Shaping a nanobody against a DNA-entry nuclease

The target is a DNA-entry nuclease from Heyndrickxia oleronia: MEEQVVYDKLGRMKYNPEFHENHNKPYTTKEIAYICKNFKVMPIKTLALSVGRTENAVRYLVDRLKRDDLFDFYLKHEL

The starting nanobody, numbered sequentially along its chain, is: QVQLVESGGGLVRTGGSLRLSCAASGSISGSLVFKWYRQAPGLQREWIATINPEGITYYASSVEGRFTGSRENEETVYLYLNNLEPEDTAVYYCEVFLIGRVEYYWGQGTQVTVSS

Computed backbone of the complex, before any changes:
């Protein structure tokens, strides 16, 4: 039986193990740097799928990094 | 799975100094941001300092110049409280942000009481 894809009210895919293999796994430093470097130049849906996480998880991470003045820190981090 | 323990509070006279410490333990991996807050009787909890993973510190204007944050190591930070005034009386709390898990933990707090 194929797993049904579910979306929230904003059209964001809810957790689905077929697309989100890294869901709830800790982020690595390289992964966070990759996310920050691409956040402004890659569509968020594409970025989230490329790291195997939901769009909401990636948005939350970026929001927290910006709140704590860490976005630029990771943007400049060497991969 | 992560525990925070604050210590170093106590009773001190106006003009005195204290050193608070905050130690994180448990299942810790990745970088940590530490923050210090305080809550005086009848008031809302107030942010007073942040210590980022590199040890760079930021302060609220109410404590700038009197309080100094420092990072002992990746899991332990200090807050030096100098030139204490009665209005600094509060319970002081440490918060840690586990960046990789996007999780926050709080300690139980340590009481600082400044007498005139």
């Amino acid at each position: 039986m194929e797993e049904q894809v579910v979306y929230d009210k904003l059209g964001r895919m809810k957790y689905n193990p077929e697309f989100h293999e890294n869901h709830n796994k800790p982020y690595t430093t390289k992964e966070i740097a990759y996310i920050c470097k691409n956040f402004k130049v890659m569509p968020i849906k594409t970025l989230a799928l490329s790291v195997g996480r939901t769009e909401n998880a990636v948005r939350y991470l970026v929001d927290r990094l910006k709140r704590d003045d860490l976005f630029d820190f990771y943007l400049k981090h060497e991969l | 799975q992560v525990q925070l323990v604050e210590s170093g509070g106590g009773l001190v006279r106006t003009g005195g100094s204290l050193r608070l410490s905050c130690a994180a333990s448990g299942s810790i991996s990745g970088s940590l941001v530490f923050k210090w807050y305080r809550q005086a009787p009848g008031l809302q909890r107030e942010w007073i300092a942040t210590i980022n993973p590199e040890g760079i510190t930021y302060y609220a204007s109410s404590v700038e110049g009197r309080f100094t944050g420092s990072r002992e190591n990746e899991e332990t930070v200090y807050l030096y409280l100098n030139n204490l005034e009665p209005e600094d009386t509060a319970v002081y709390y440490c918060e840690v942000f586990l960046i990789g898990r996007v999780e926050y933990y709080w300690g139980q707090g340590t009481q600082v009481t400044v007498s005139s």

All structures here are modeled, and every effect on binding is a prediction drawn from them, not a measurement.

Round 1 changes the binder's Ser31 to Asn, Ile99 to Leu and Tyr104 to Asn. Ser31, in CDR1, grazes target Tyr74; in CDR3, Ile99 rests against target Leu70 and Tyr74, and Tyr104 against target Arg64. The predicted outcome is a loss of affinity, so the starting design remains the baseline. The variant cannot be placed reliably, leaving no new contacts to interpret.

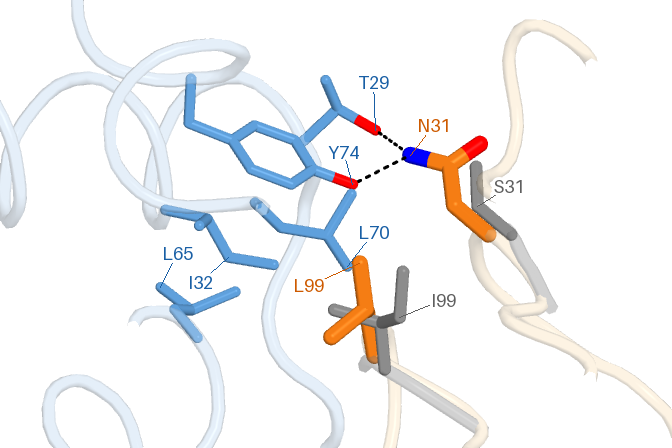
Ile99 to Leu and Ser31 to Asn near target Leu70 and Tyr74, with old side chains gray, new ones orange and target residues blue. These views use one predicted model apiece and draw its polar contacts as dashes; the text counts only contacts that most of the models share.

Round 2 changes Ser31 to Asp and Gly100 to Leu. Ser31 only brushes target Tyr74, while Gly100, in CDR3, makes a backbone-to-backbone hydrogen bond with target Tyr27. Our model suggests that the pair enhances recognition, and both replacements enter the baseline. Asp31 hydrogen-bonds to target Tyr74, and Leu100 keeps the backbone bond while packing against target Tyr27 and Thr28, though binder Val102 loses touch with target Arg64. A good hydrogen-bond acceptor and added nonpolar surface could each explain the gain.

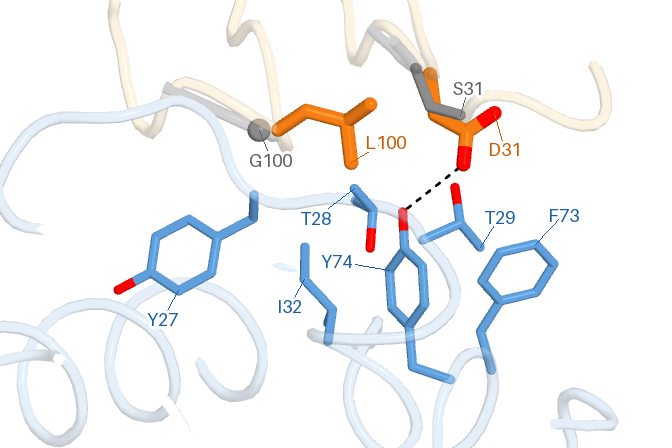
Gly100 to Leu and Ser31 to Asp beside target Tyr27, Thr28 and Tyr74.

Round 3 changes Asp31 to Ala, Leu98 to Ile and Leu100 to Gly. Asp31 and Leu100 hold the contacts just described; Leu98, in CDR3, has no lasting partner. According to the prediction, the binder becomes much worse at holding the target, and the baseline stands. No dependable pose emerges, plausibly because alanine cannot hydrogen-bond through its side chain and glycine has none to pack.

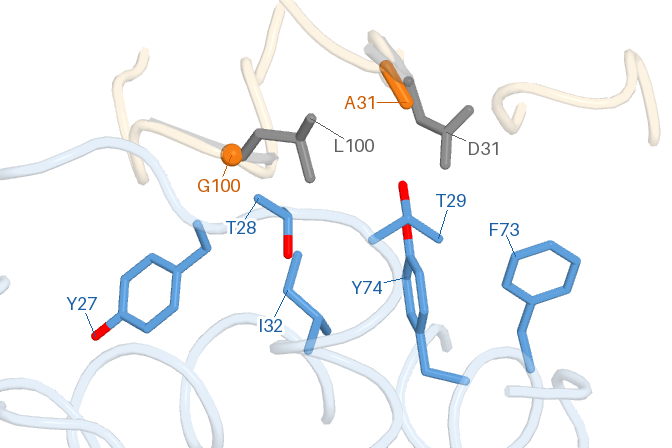
Leu100 to Gly and Asp31 to Ala near target Tyr27, Thr28 and Tyr74.

Round 4 changes Lys35 to Asn, Phe97 to Asn and Leu100 to Val. Lys35, in CDR1, forms a salt bridge with target Asp68; Phe97, in CDR3, leans on target Arg64; Leu100 covers target Tyr27 and Thr28. The complex is predicted to form far less readily, so none is kept. Its arrangement is uncertain, but giving up a charge, an aromatic ring and some reach together is probably costly.

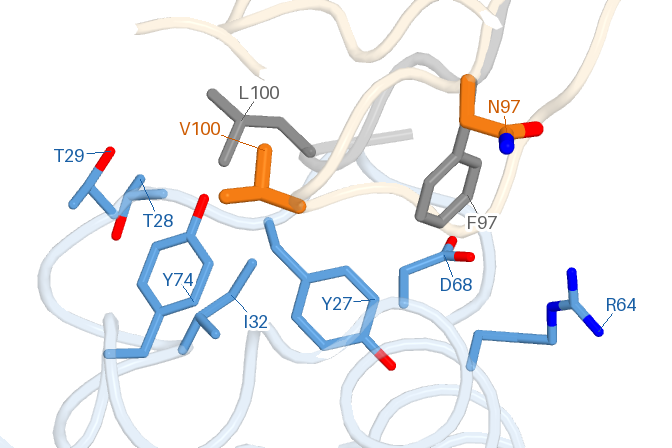
Leu100 to Val and Phe97 to Asn, laid onto the baseline pose, near target Tyr27, Thr28 and Arg64.

Round 5 changes Ile99 to Val, Leu100 to Val and Val102 to Trp, all in CDR3. The old residues meet target Leu70 and Tyr74, Tyr27 and Thr28, and Tyr27 and Tyr60, respectively. Predicted affinity falls sharply relative to the baseline, which is retained. The model finds no convincing fit. Staying hydrophobic is evidently not enough: the valines may leave gaps, and tryptophan may crowd its neighbors.

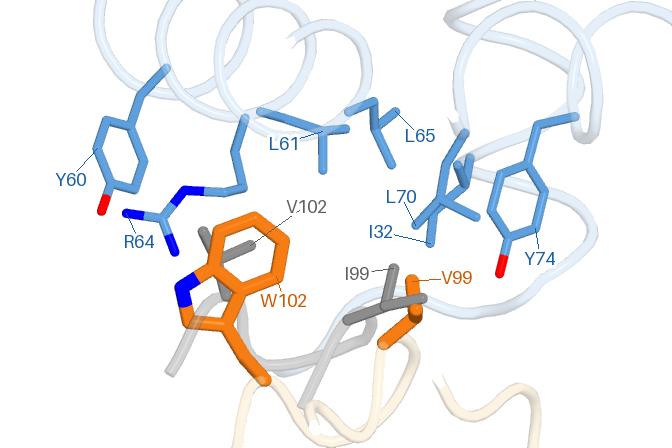
Val102 to Trp and Ile99 to Val among target Tyr60, Leu61, Leu70 and Tyr74.

Round 6 changes Asp31 to Arg, Ile99 to Asn and Arg101 to His. Asp31 bonds to target Tyr74, Ile99 packs against that ring and target Leu70, and Arg101, in CDR3, lies on target Pro26. This variant is expected to bind much less tightly than the baseline and is dropped. Its position is unresolved; reversing the charge at 31 and putting an amide against nonpolar surface are both plausible penalties.

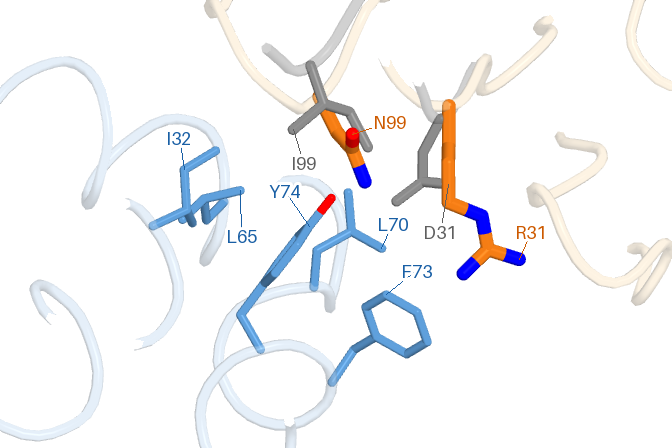
Ile99 to Asn and Asp31 to Arg, laid onto the baseline pose, near target Leu70 and Tyr74.

Round 7 changes Lys35 to Gly, Ile99 to Leu and Arg101 to Lys. These positions supply the salt bridge to target Asp68, packing against target Leu70 and Tyr74, and contact with target Pro26. The prediction is a large loss of affinity, leaving the baseline unchanged. No trustworthy pose results. Glycine necessarily forfeits the salt bridge, although the two conservative replacements may also matter.

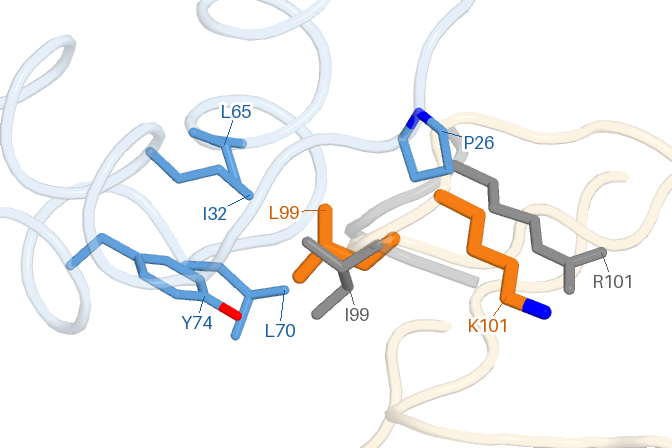
Ile99 to Leu and Arg101 to Lys near target Pro26, Leu70 and Tyr74.

Round 8 changes Asp31 to Gln and Lys35 to Arg, at the hydrogen bond to target Tyr74 and the salt bridge to target Asp68. Our model suggests that this greatly hinders recognition, and neither is adopted. The binder has no well-defined placement. Glutamine remains polar and arginine positive, but both are longer, so these interactions may depend on exact geometry.

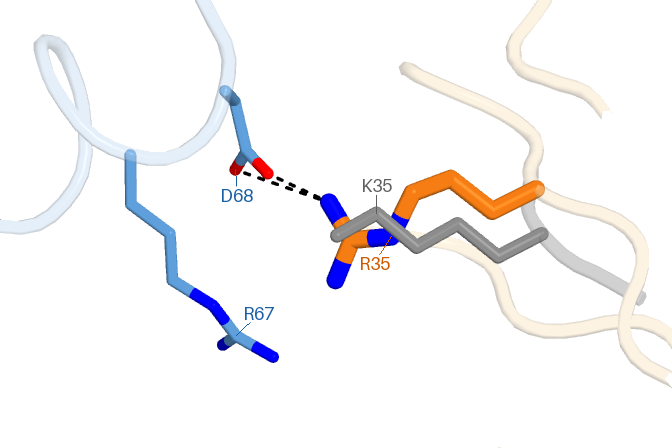
Lys35 to Arg beside target Arg67 and Asp68.

Round 9 changes Ile99 to Leu, Arg101 to His and Tyr104 to Phe. The old side chains touch target Leu70 and Tyr74, Pro26, and Arg64, respectively. By the prediction, the binder holds the target far less well, so the baseline stays. There is no reliable pose to explain why. Leu99 has now appeared in several losing variants, hinting that isoleucine's branching matters, but it has never been tested alone.

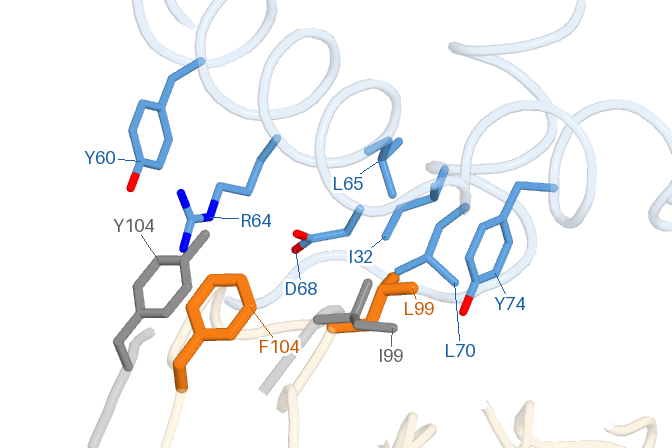
Ile99 to Leu and Tyr104 to Phe near target Arg64, Leu70 and Tyr74.

Round 10 changes Glu54 to Leu, Leu100 to Ile and Tyr104 to Phe. Glu54, in CDR2, rests on target Phe73, Leu100 on target Tyr27 and Thr28, and Tyr104 on target Arg64. The modeled complex forms much less readily, and the variant is discarded. Its pose is undetermined. Isoleucine, like valine, branches next to the backbone, which might disturb the backbone bond at position 100.

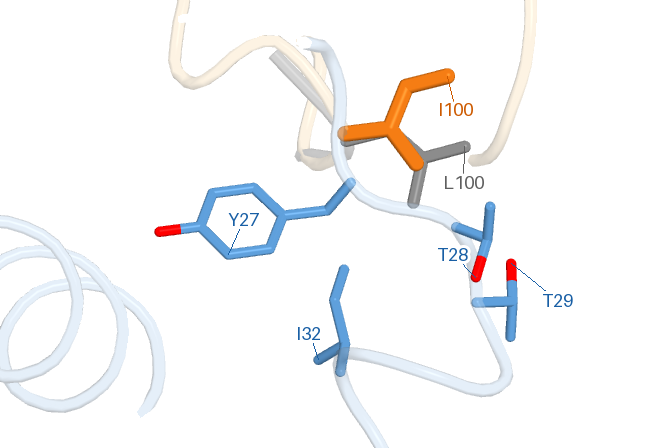
Leu100 to Ile beside target Tyr27, Thr28, Thr29 and Ile32.

Round 11 changes Val33 to Asn, Asn52 to Phe and Leu98 to Ala. Val33, in CDR1, scarcely reaches target Leu70, and neither Asn52, in CDR2, nor Leu98 has a consistent partner. Predicted affinity rises greatly, and all three join the baseline. Asn33 now packs against target Leu70 and Phe52 against target Asp69 and Leu70, while Ala98 stays out of contact. Elsewhere, binder Asp31 adds a hydrogen bond to target Thr29 and packing with target Tyr74, and binder Phe97 reaches target Leu70. Fuller burial of that leucine is a likely reason, though no single replacement can be credited.

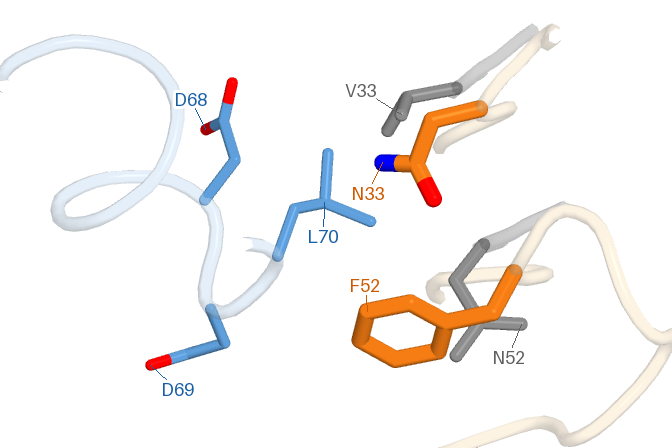
Asn52 to Phe and Val33 to Asn around target Asp68, Asp69 and Leu70.

Round 12 changes Asp31 to Leu and Asn33 to Lys. Asp31 hydrogen-bonds to target Thr29 and Tyr74, and Asn33 sits against target Leu70. The variant is expected to bind far less tightly than the baseline and is set aside. No credible pose is found. Leucine cannot make aspartate's hydrogen bonds, and lysine may be too long and charged for a spot beside a leucine.

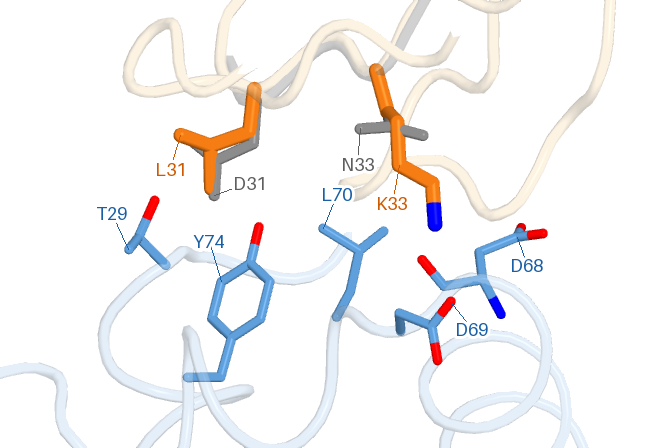
Asp31 to Leu and Asn33 to Lys, laid onto the baseline pose, near target Thr29, Leu70 and Tyr74.

Round 13 changes Ile28 to Thr in CDR1, Tyr58 to Ser in CDR2, and Arg101 to Leu. The first two make no regular contact, and Arg101 by now only skims target Pro26. The predicted outcome is a gain of affinity, and this becomes the baseline. Leu101 packs against target Pro26, while Thr28 and Ser58 of the binder remain uninvolved. Binder Pro53 gains contact with target Phe73, but Asp31 loses its packing with target Tyr74 and Val102 its packing with target Arg64. Leucine probably suits the nonpolar proline ring, though the other replacements could help indirectly.

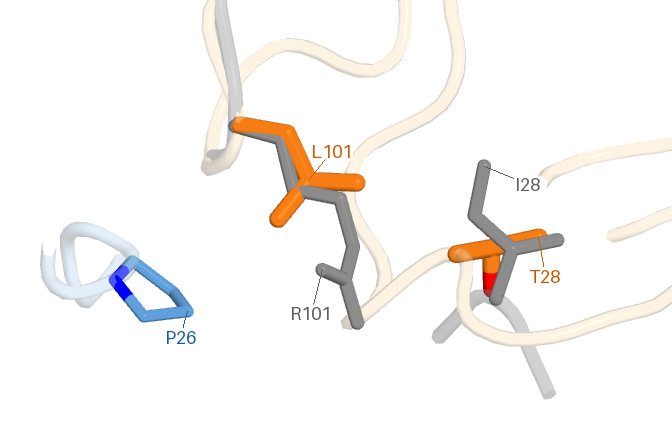
Arg101 to Leu and Ile28 to Thr, with target Pro26.

Round 14 changes Asp31 to Leu, Asn33 to Tyr and Leu100 to Met. The old residues engage target Thr29 and Tyr74, Leu70, and Tyr27 and Thr28, respectively. Our model suggests that recognition is severely hindered, so the baseline holds. With no settled pose, the likely suspects are the missing hydrogen bonds at 31 and extra bulk at 33; methionine's part is unclear.

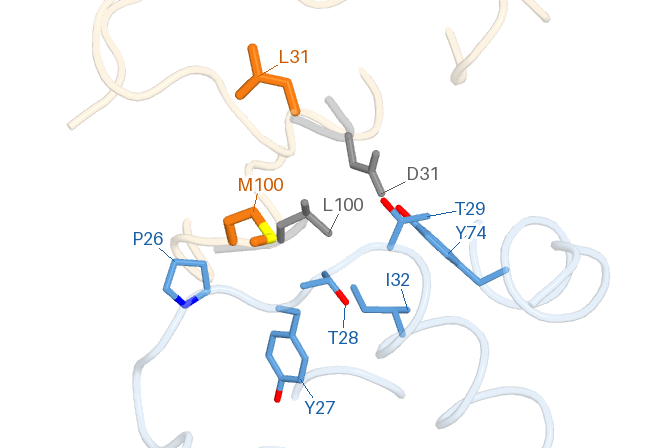
Leu100 to Met and Asp31 to Leu, laid onto the baseline pose, near target Tyr27, Thr28, Thr29 and Tyr74.

Round 15 changes Lys35 to Arg and Val102 to Ile. Lys35 pairs with target Asp68, and Val102 nestles among target Tyr27, Tyr60 and Leu61. According to the prediction, the binder's hold becomes much weaker, and neither is kept. Ile102 retains valine's partners, but Arg35 makes only marginal contact with target Asp68. The lost salt bridge is the likelier cause, consistent with round 8, although crowding by isoleucine is not excluded.

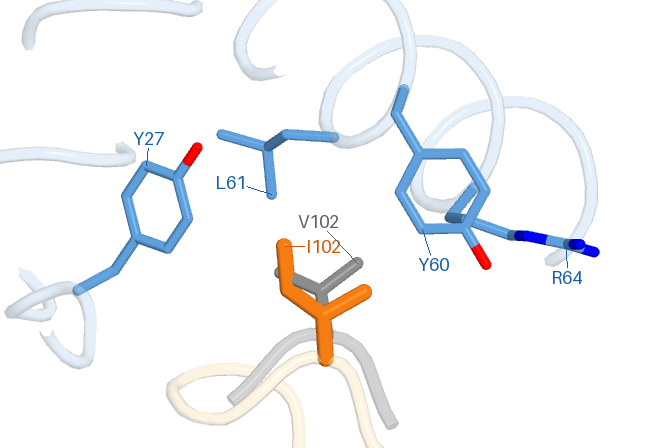
Val102 to Ile among target Tyr27, Tyr60, Leu61 and Arg64.

Round 16 changes Pro53 to Leu and Leu100 to Pro. Pro53, in CDR2, contacts target Leu70 and Phe73, and Leu100 bonds to the backbone of target Tyr27. The complex is predicted to form far less readily, and the baseline is unchanged. No clear pose emerges. Proline has no backbone NH and restricts the chain, so introducing one and removing another could reshape both loops.

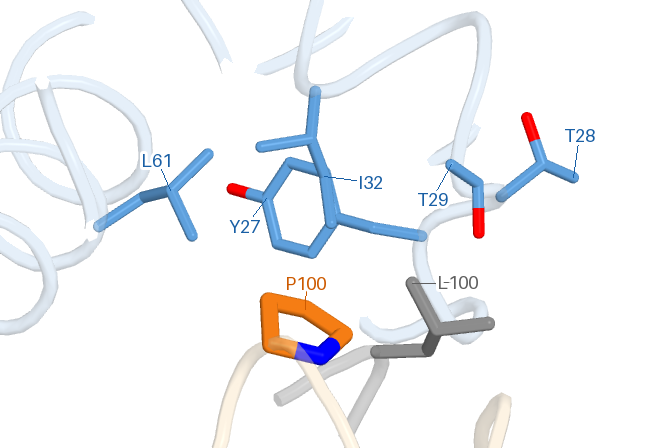
Leu100 to Pro beside target Tyr27, Thr28 and Thr29.

Round 17 changes Asn33 to Phe and Phe52 to Arg. Both old residues lie against target Leu70, and Phe52 also meets target Asp69. Computed affinity decreases steeply, so the baseline remains. Phe33 packs against target Asp68 and Leu70, and binder Val102 regains target Arg64. Arg52 hydrogen-bonds to the backbone of target Asp68 and Asp69 but no longer covers target Leu70. These bonds, which compete with water, may not repay the lost packing, and Phe33 may also be too bulky.

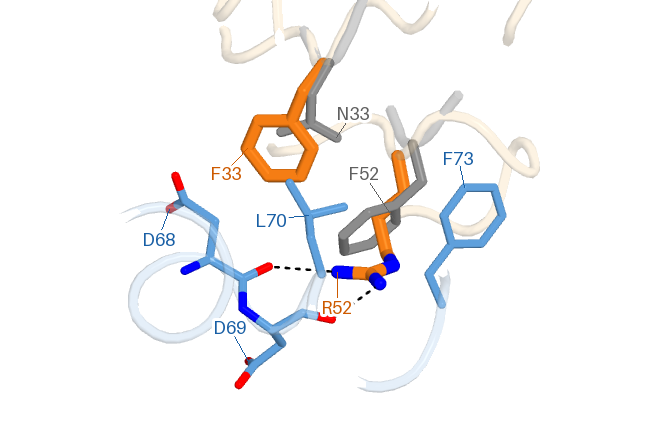
Phe52 to Arg and Asn33 to Phe around target Asp68, Asp69 and Leu70.

Round 18 changes Asp31 to Phe, Pro53 to Leu and Leu101 to Trp. The old residues contact target Thr29 and Tyr74, Leu70 and Phe73, and Pro26, respectively. This variant is expected to bind much less tightly than the baseline and is not adopted. It cannot be positioned with confidence; all three side chains grow and aspartate's hydrogen bonds are forfeited, so crowding and lost polar contacts may both contribute.

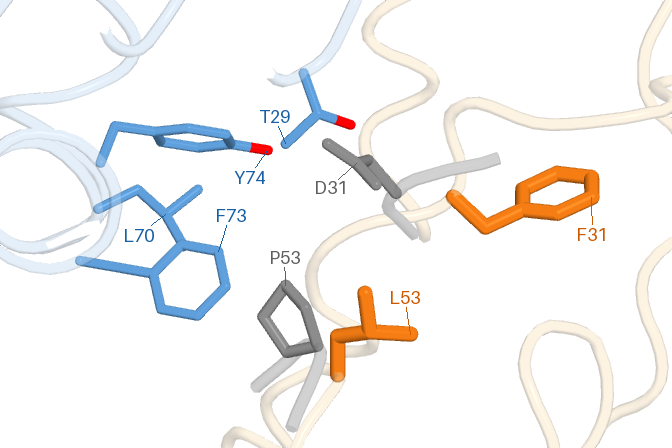
Pro53 to Leu and Asp31 to Phe, laid onto the baseline pose, near target Thr29, Leu70, Phe73 and Tyr74.

The best design comes from round 13 and also carries the replacements of rounds 2 and 11. It is predicted to bind far better than the start, with a confidently modeled interface. Its sequence is: QVQLVESGGGLVRTGGSLRLSCAASGSTSGDLNFKWYRQAPGLQREWIATIFPEGITSYASSVEGRFTGSRENEETVYLYLNNLEPEDTAVYYCEVFAILLVEYYWGQGTQVTVSS

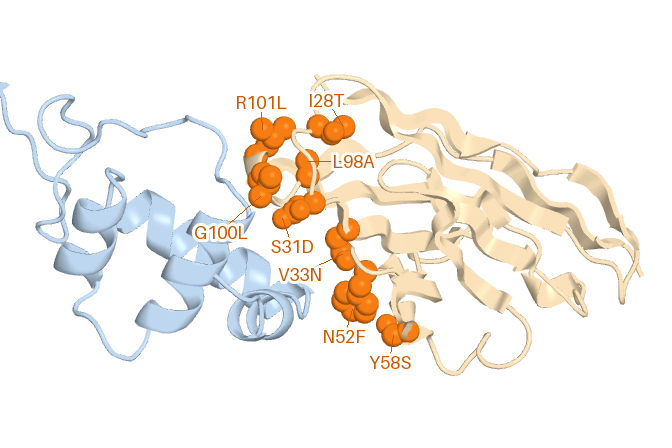
The final complex, with the target pale blue, the binder pale orange and side chains that differ from the start as orange spheres.

The predictions favor a binder that surrounds the target's helical Leu70 and neighboring Phe73 and Tyr74. Small Asn33, aromatic Phe52 and Phe97, rigid Pro53 and branched Ile99 enclose the leucine, while Pro53 and Glu54 cover the phenylalanine. Along the target loop from Pro26 to Thr28, they favor leucines at binder positions 100 and 101, with the backbone bond to target Tyr27 intact. Compact Val102 fits against target Tyr27, Tyr60 and Leu61.

The favored polar contacts are specific: short, acidic Asp31 for target Thr29 and Tyr74, and Lys35 for target Asp68. Binder Tyr104 also hydrogen-bonds to that aspartate and joins Phe97 against target Arg64.

The predictions argue against giving up Asp31, Lys35 or Ile99, even for similar residues, and against large side chains at 33, arginine at 52, and proline or near-backbone branching at 100. Because replacements always came in groups, these preferences remain inferences. Every gain involved strengthening slight or absent contacts while keeping the salt bridge and the backbone bond in place.